An exposed leucine, followed directly by a threonine, marked the helical patch at the center of this binding site. The target was the PTS galactitol transporter subunit IIB from Bacillota, and the binder was a nanobody.

Target sequence: MKRIMIICGAGHATSTVVRTKVESWLKKEGLTNEVEVMQSSISAQTKDIAEGKYDIVISTTQVPESIKDKVIMGLGLLTGFGTEQVFAQVKERLGK

Starting nanobody: QLQLVESGGGLVQPGGSLRLSCEASGFNFSDYHLGWYRQAPGKQRELVAFIDDEGDTHYADSVKGRFTISRDNAKNTVYLQMNSLRPEDTAIYYCAALYIEGVHVYHYWGKGTPVTVSS

Structure prediction before any mutation:
Amino acid sequence: MKRIMIICGAGHATSTVVRTKVESWLKKEGLTNEVEVMQSSISAQTKDIAEGKYDIVISTTQVPESIKDKVIMGLGLLTGFGTEQVFAQVKERLGK
Amino acid sequence: QLQLVESGGGLVQPGGSLRLSCEASGFNFSDYHLGWYRQAPGKQRELVAFIDDEGDTHYADSVKGRFTISRDNAKNTVYLQMNSLRPEDTAIYYCAALYIEGVHVYHYWGKGTPVTVSS
Repeated sequence: MKRIMIICGAGHATSTVVRTKVESWLKKEGLTNEVEVMQSSISAQTKDIAEGKYDIVISTTQVPESIKDKVIMGLGLLTGFGTEQVFAQVKERLGK
Repeated sequence: QLQLVESGGGLVQPGGSLRLSCEASGFNFSDYHLGWYRQAPGKQRELVAFIDDEGDTHYADSVKGRFTISRDNAKNTVYLQMNSLRPEDTAIYYCAALYIEGVHVYHYWGKGTPVTVSS
């Protein structure tokens, strides 16, 4: 079971949209039974992300430099610009 | 009806500065996420800067450190301060507003303001 963490700043609305789009994409790709999707804040998750506790991390906000290489910037899923690149990165990290 | 009107574009020399403004009407501005996008001739439109309803910002790598997005909710206005301009910043700049209702995202666009950076 692979684990996707979706992180946000203070607000939930943008990460909730991103989560919904990720879940829809997983269903379309037939991956729902292979992946667990979680949602939390950057402040609660920075240490766990740095320690490599998630298979995939998607953020709607800027992240500390210490975890930047572990995070996919997912604002494109909200804005509609760069959506394919976000999902291509997710696929790559899932080994698909 | 929601409307977005950009201003402040023009011709500027490399290294110069411009400040774009986008005034919004017809909605509760503080509930919207705002962004600046640009489109150069023959290229796809791209995100330049984004500011959410709580003031959190995001920038394209190509403009980080040179451009600053800000919002003034009392004036229903979003700004883009563009410093250290380069010829590759030449484009039509568009203001956009996003409204999130549940899982639905609604996009609203201005008509654009041209920016030309040339020596």

Every structure and effect described here was computed, and none was confirmed by experiment. Residues are numbered sequentially along each chain, not by an antibody scheme.

That leucine and threonine, the target's Leu78 and Thr79, initially lay against the binder's Phe50 in CDR2 and Leu98 in CDR3. Elsewhere, CDR2 reached target Ala10, Thr61, Gln62 and Leu75, while CDR3 followed the target helix from Ala13 to Thr20. The binder's framework residues Tyr37, Arg45 and Trp109 gathered around target Phe81. Each set of changes was made on the working design, the best sequence so far.

## Design 1: F50Y+D56H

The modeled complex suggested that F50Y+D56H left binding about the same as in the starting design. In CDR2, Tyr50 kept target Leu75 and Thr79 but lost Leu78, and His56 only grazed target Thr61, to which Asp56 had hydrogen-bonded. The bond from binder His58 to target Gln62 also disappeared, so neither hydrogen bond seemed indispensable. The changes were not kept.

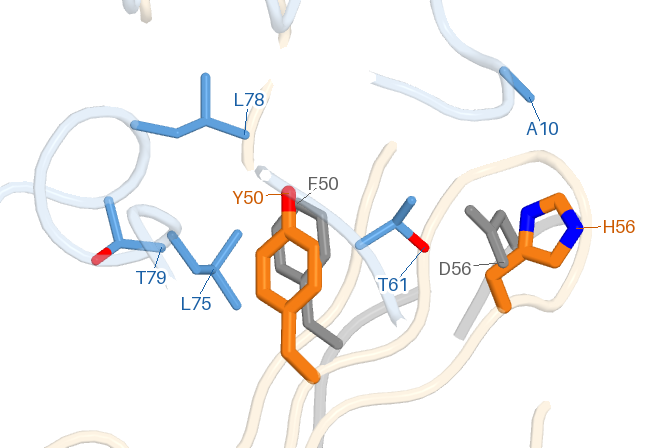
F50Y+D56H near target Thr61, Leu75, Leu78 and Thr79, with old side chains in gray, new ones in orange and target residues in blue. Dashes in these pictures mark polar contacts in a single prediction; only those that persist from model to model count as bonds in the text.

## Design 2: T57I+L98N

Once T57I+L98N was made, the predicted interaction was essentially preserved. Binder position 57 remained at the margin of the interface. The polar Asn98 gave up leucine's packing against target Leu78 and Thr79, apparently at little cost. The working design stayed as it was.

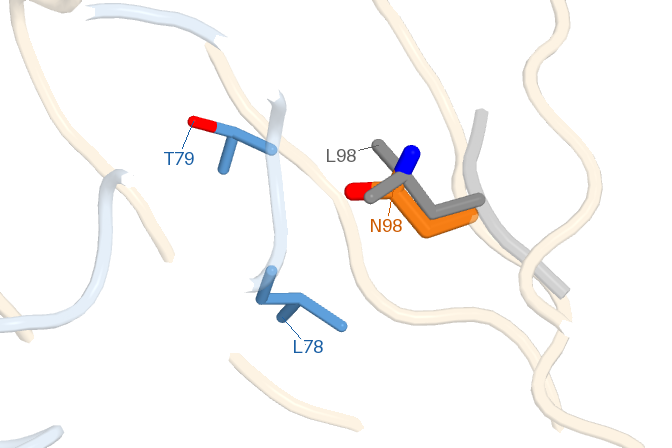
L98N beside target Leu78 and Thr79.

## Design 3: F50M+G102F

After F50M+G102F, the predicted affinity was lower, and the pair was dropped. Phe50 had covered target Leu75, Leu78 and Thr79, while Gly102 in CDR3 had just reached target Val17. The variant could not be placed reliably, so either the lost ring or the added bulk in the loop might have been responsible.

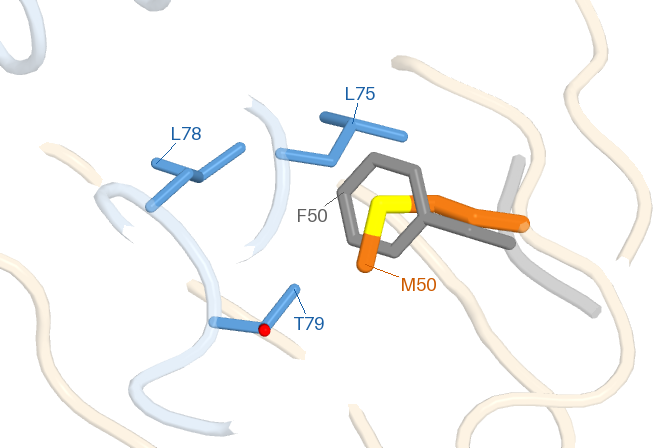
F50M with target Leu75, Leu78 and Thr79.

## Design 4: D56Y+L98F

The computed affinity of D56Y+L98F came out even with that of the working design, which was retained. Tyr56 traded the hydrogen bond to target Thr61 for packing against Gly9 and Ala10, and Phe98 held target Thr79 but not Leu78. New hydrogen bonds from the backbone of binder Thr57 to target Thr61 and Gln62 may have offset the losses.

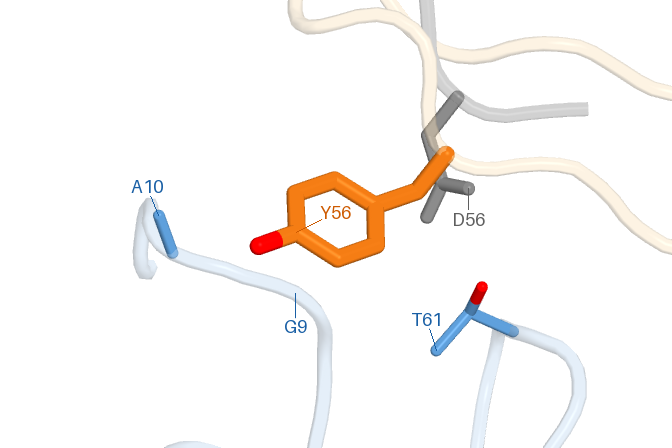
D56Y near target Gly9, Ala10 and Thr61.

## Design 5: L98Y+V105I

Modeling suggested that L98Y+V105I loosened binding, and it was set aside. Both original CDR3 residues had touched target Leu78, with Val105 also meeting target Val17. Enlarging both could have crowded this surface, although no dependable structure emerged to show it.

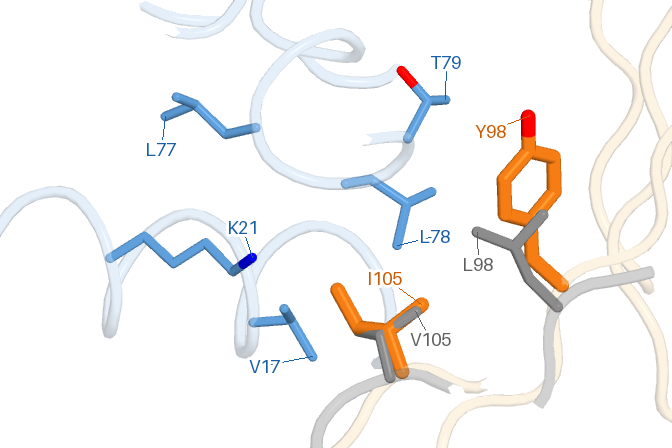
L98Y+V105I among target Val17, Lys21, Leu78 and Thr79.

## Design 6: H58S+V105F

With H58S+V105F in place, the predicted interaction was severely undermined, and neither change was kept. Serine removed the histidine ring that had bonded to target Gln62 and rested on Leu75. Phenylalanine added bulk where valine had fitted against target Val17 and Leu78. The new arrangement was too uncertain to separate these effects.

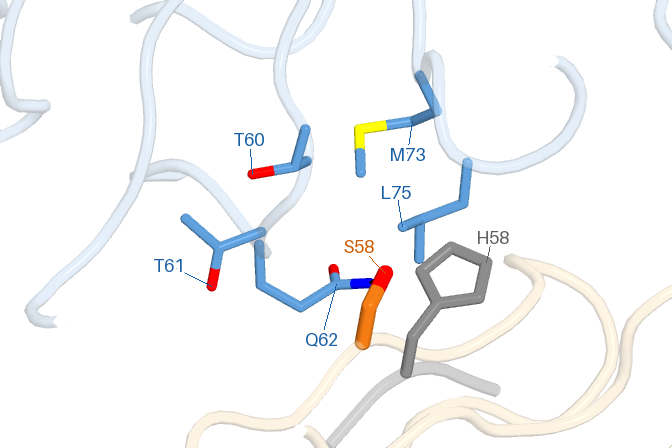
H58S near target Thr61, Gln62, Met73 and Leu75.

## Design 7: V103A+H107Q

After V103A+H107Q, the predicted affinity was higher, and this became the working design. In CDR3, the smaller Ala103 still reached target Thr20. Gln107 preserved histidine's hydrogen bond to the backbone of target Thr79 and also packed against that residue, as binder Trp109 now did. Binder Phe50 exchanged target Thr79 for Thr14, and Ile100 lost target Leu78. A flexible amide may have settled against Thr79 more easily than a rigid ring, but neither change was tested alone.

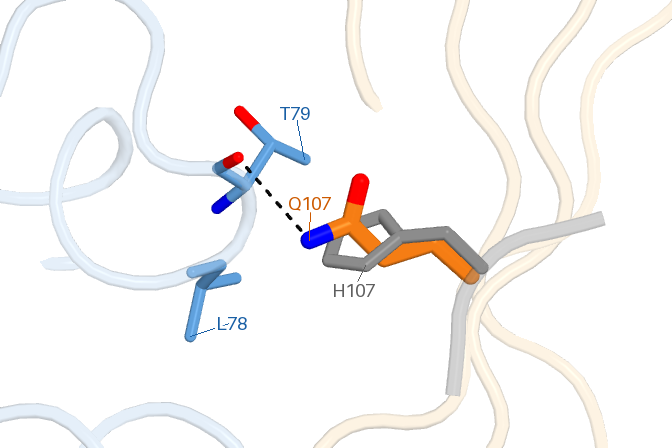
H107Q beside target Leu78 and Thr79.

## Design 8: F50R+L98P

The predicted affinity of F50R+L98P fell far behind that of the new working design, and the pair was rejected. Arginine brought a charge to the position facing target Thr14, Leu75 and Leu78, while proline constrained the CDR3 backbone opposite target Leu78 and Thr79. Either could have been disruptive, but the model found no trustworthy placement.

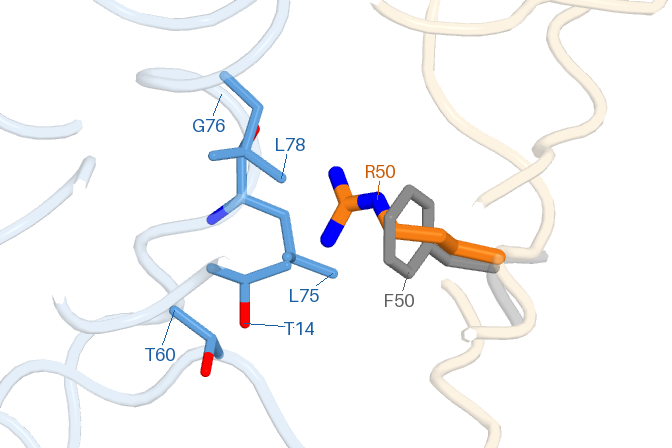
F50R, overlaid on the earlier design's pose, near target Thr14, Leu75 and Leu78.

## Design 9: F50M+Q107Y

The model suggested that F50M+Q107Y greatly loosened binding, so it was discarded. It removed both the ring against target Leu75 and Leu78 and the amide bonded to target Thr79, and its own contacts could not be assigned. A second setback involving Met50 hinted that hydrophobicity alone was insufficient there.

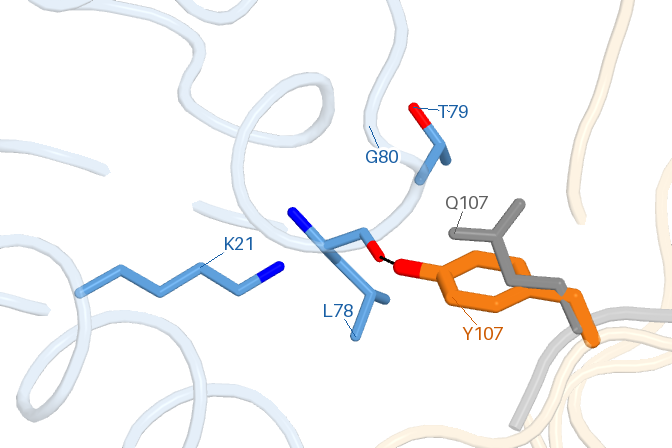
Q107Y near target Lys21, Leu78, Thr79 and Gly80.

## Design 10: T57I+A103R

Once T57I+A103R was made, the modeled interaction remained much as in the working design, which stood. Ile57, like threonine, only brushed target Thr61 and Gln62, and Arg103 met target Thr20 as alanine had. Such tolerance suggested that position 103 had open space around it.

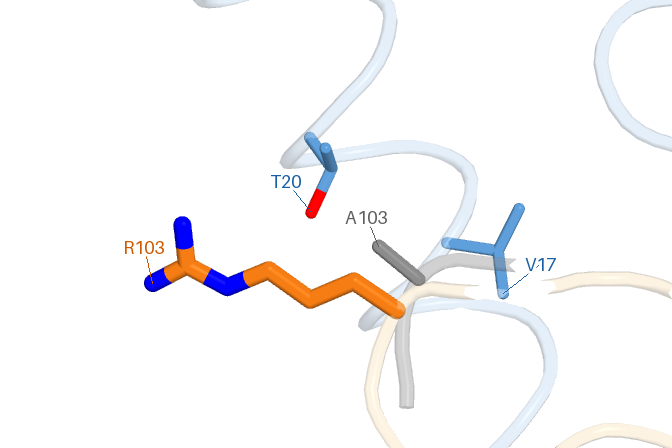
A103R beside target Val17 and Thr20.

## Design 11: F50L+Y59S

After F50L+Y59S, the expected affinity was much lower, and the changes were abandoned. Binder Tyr59 had bonded to target Gln62 through its backbone, which serine could in principle also do. With no reliable complex to inspect, plausible causes included poorer coverage of target Leu75 and Leu78 by Leu50 and lost support for CDR2 from the tyrosine ring.

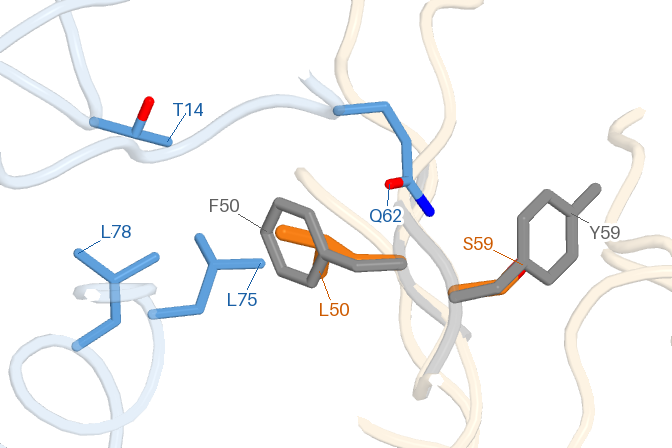
F50L+Y59S, superimposed on the earlier design's pose, with target Thr14, Gln62, Leu75 and Leu78.

## Design 12: E54F+H58S

In predicted affinity, E54F+H58S came out level with the working design and was not adopted. In CDR2, Phe54 lay against target Ala10 and Gly11, giving up glutamate's hydrogen bond to the Gly11 backbone. Ser58 touched target Thr61 in place of Gln62, Met73 and Leu75, and a salt bridge from binder Asp61 to target Lys68 was lost. Because serine was tolerated here, suspicion for design 6 shifted toward V105F.

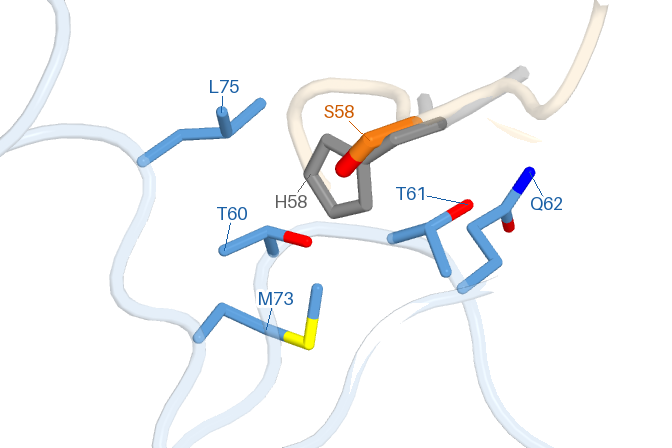
H58S among target Thr60, Thr61, Gln62, Met73 and Leu75.

## Design 13: F50N+L98I

The modeled complex indicated that F50N+L98I sharply loosened binding, and it went no further. Ile98 retained leucine's contacts with target Leu78 and Thr79, whereas Asn50 kept target Leu75 but lost Thr14 and Leu78. A small polar residue facing a largely nonpolar patch was the likelier cause, and a new hydrogen bond from binder Tyr37 to target Thr79 did not compensate.

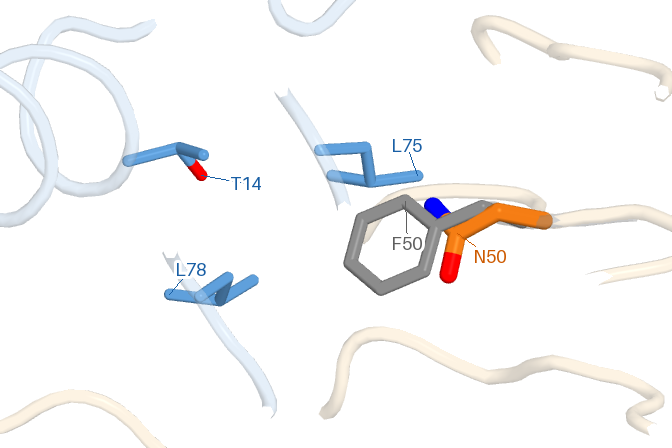
F50N facing target Thr14, Leu75 and Leu78.

## Design 14: Y59D+L98F

Once Y59D+L98F was introduced, the predicted interaction was weakened, and the pair was dropped. Asp59 lost the backbone hydrogen bond to target Gln62, and Phe98 again held target Thr79 without Leu78. Since L98F had been tolerated in design 4, albeit on an earlier sequence, replacing Tyr59 seemed the more probable cause.

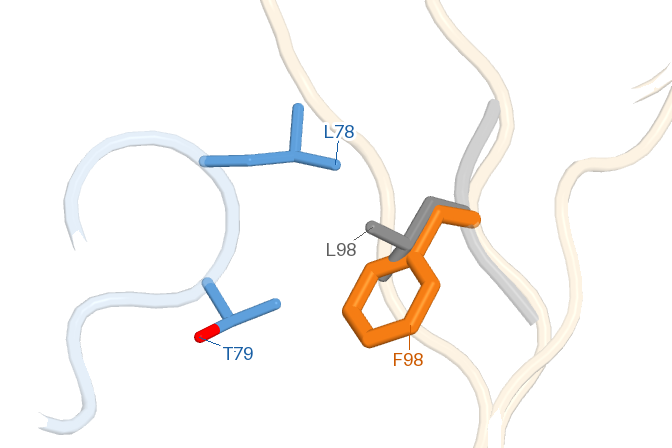
L98F beside target Leu78 and Thr79.

## Design 15: H58M+Q107A

After H58M+Q107A, the computed affinity was about the same, leaving the working design in place. Met58 left target Gln62 and spread across Thr60, Thr61, Met73 and Leu75, while Ala107 lost both the hydrogen bond and the packing at target Thr79. A gain at one position may have balanced a loss at the other, or both effects may have been small.

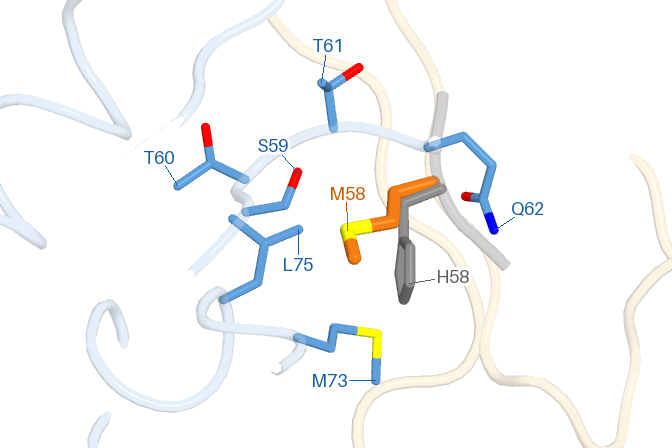
H58M among target Thr60, Thr61, Gln62, Met73 and Leu75.

## Design 16: E54D+H58V

The predicted affinity of E54D+H58V came out ahead, and both changes entered the working design. The shorter Asp54 only skimmed target Ala10 and Gly11, losing the hydrogen bond to the latter. Val58 sat against target Thr61 and Leu75, where histidine had contacted Gln62, Met73 and Leu75. A compact nonpolar side chain plausibly suited the methyl groups of threonine and leucine, but the contacts did not clearly explain the gain or assign it to one change.

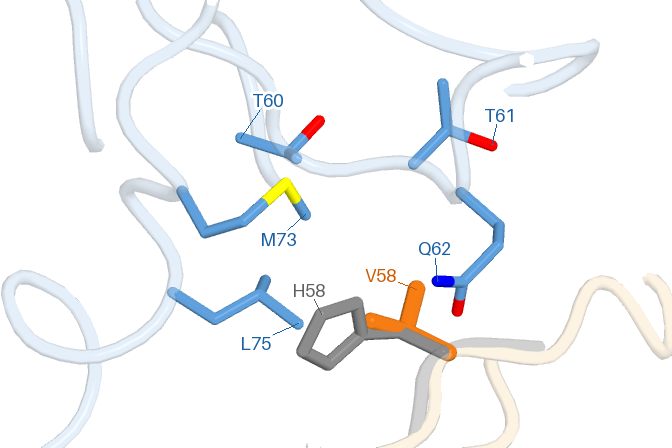
H58V near target Thr61, Gln62, Met73 and Leu75.

## Design 17: V58N+I100V

The modeled complex suggested that V58N+I100V bound far more loosely than the updated working design, so it was rejected. Asn58 formed a hydrogen bond to target Gln62 and kept Leu75 but left Thr61. In CDR3, Val100 touched only target Ala13, whereas isoleucine had also reached Thr14 and Val17. The added polar bond apparently could not replace the lost packing.

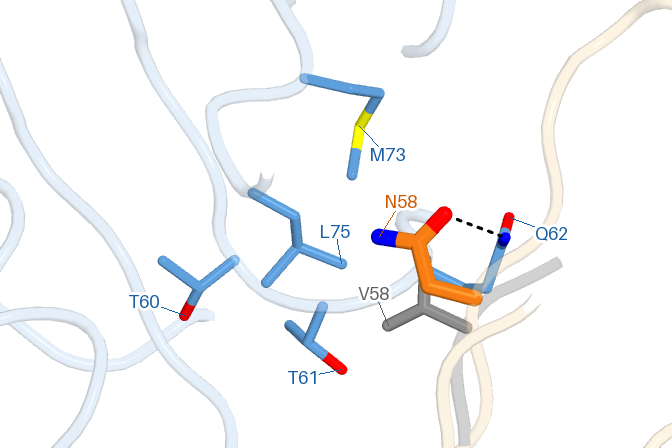
V58N near target Thr61, Gln62 and Leu75.

## Design 18: F50Y+I100V

Once F50Y+I100V was made, the predicted interaction was undermined, and the changes were not kept. Tyr50 retained target Leu75 and Leu78 but lost Thr14, and Val100 again fell short of target Val17. Tyrosine had been tolerated in design 1, which pointed tentatively to the value of isoleucine's extra carbon at position 100.

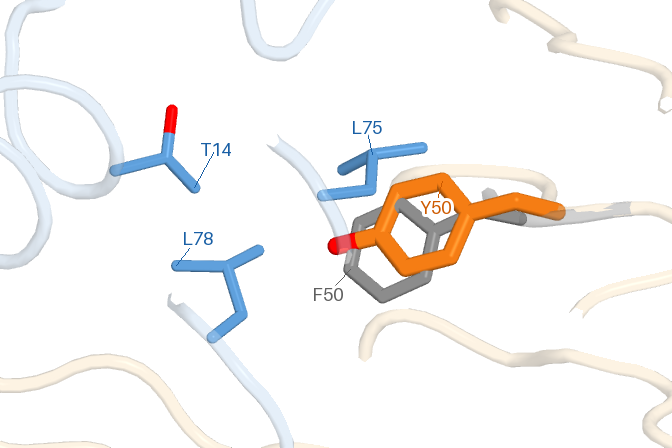
F50Y facing target Thr14, Leu75 and Leu78.

## Design 19: L98Y+V105F

After L98Y+V105F, the predicted affinity was far lower, and the pair was discarded. Tyr98 kept target Thr79 but lost Leu78, which Phe105 now reached along with target Val17. Binder Gln107 lost its hydrogen bond and packing at target Thr79, and framework Leu47 parted from target Leu75. The two large rings may have displaced their neighbors.

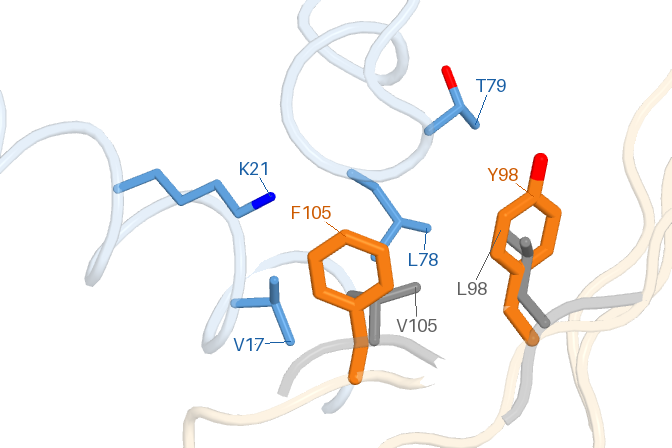
L98Y+V105F among target Val17, Lys21, Leu78 and Thr79.

## The final design and the target's preferences

The best design overall was design 16, which carried E54D+H58V+V103A+H107Q. It was predicted to bind far better than the starting nanobody, with moderate confidence in the modeled interface.

Final sequence: QLQLVESGGGLVQPGGSLRLSCEASGFNFSDYHLGWYRQAPGKQRELVAFIDDDGDTVYADSVKGRFTISRDNAKNTVYLQMNSLRPEDTAIYYCAALYIEGAHVYQYWGKGTPVTVSS

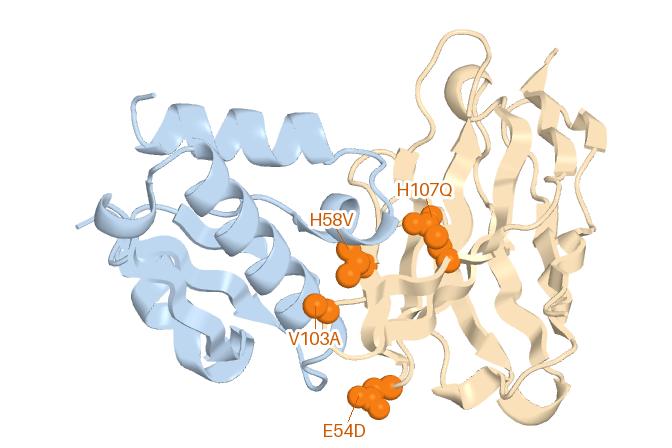
The whole final complex, with the target in pale blue, the binder in pale orange and the side chains altered by E54D+H58V+V103A+H107Q as orange spheres.

The predictions favored a closely fitted, largely nonpolar core, although paired changes made each assignment an inference. Binder position 50 called for an aromatic ring, preferably phenylalanine, over target Thr14, Leu75 and Leu78. Ile100 and Val105 suited the target helix around Val17, and Val58 fitted against target Thr61 and Leu75. Binder Tyr37, Leu98, Gln107 and Trp109 surrounded target Thr79, with glutamine bonding to its backbone, while Arg45 and Trp109 met target Phe81. Binder Asp56, Tyr59 and Asp61 added polar links to target Thr61, Gln62 and Lys68, respectively.

Binder positions 54, 56, 57 and 103 accepted quite different side chains, and position 98 could accommodate asparagine or phenylalanine. The predictions disfavored every design with a nonaromatic residue at 50, a replacement for Tyr59, tyrosine or proline at 98, a shorter side chain at 100 or a larger one at 105. They favored keeping that core intact and making modest adjustments around it.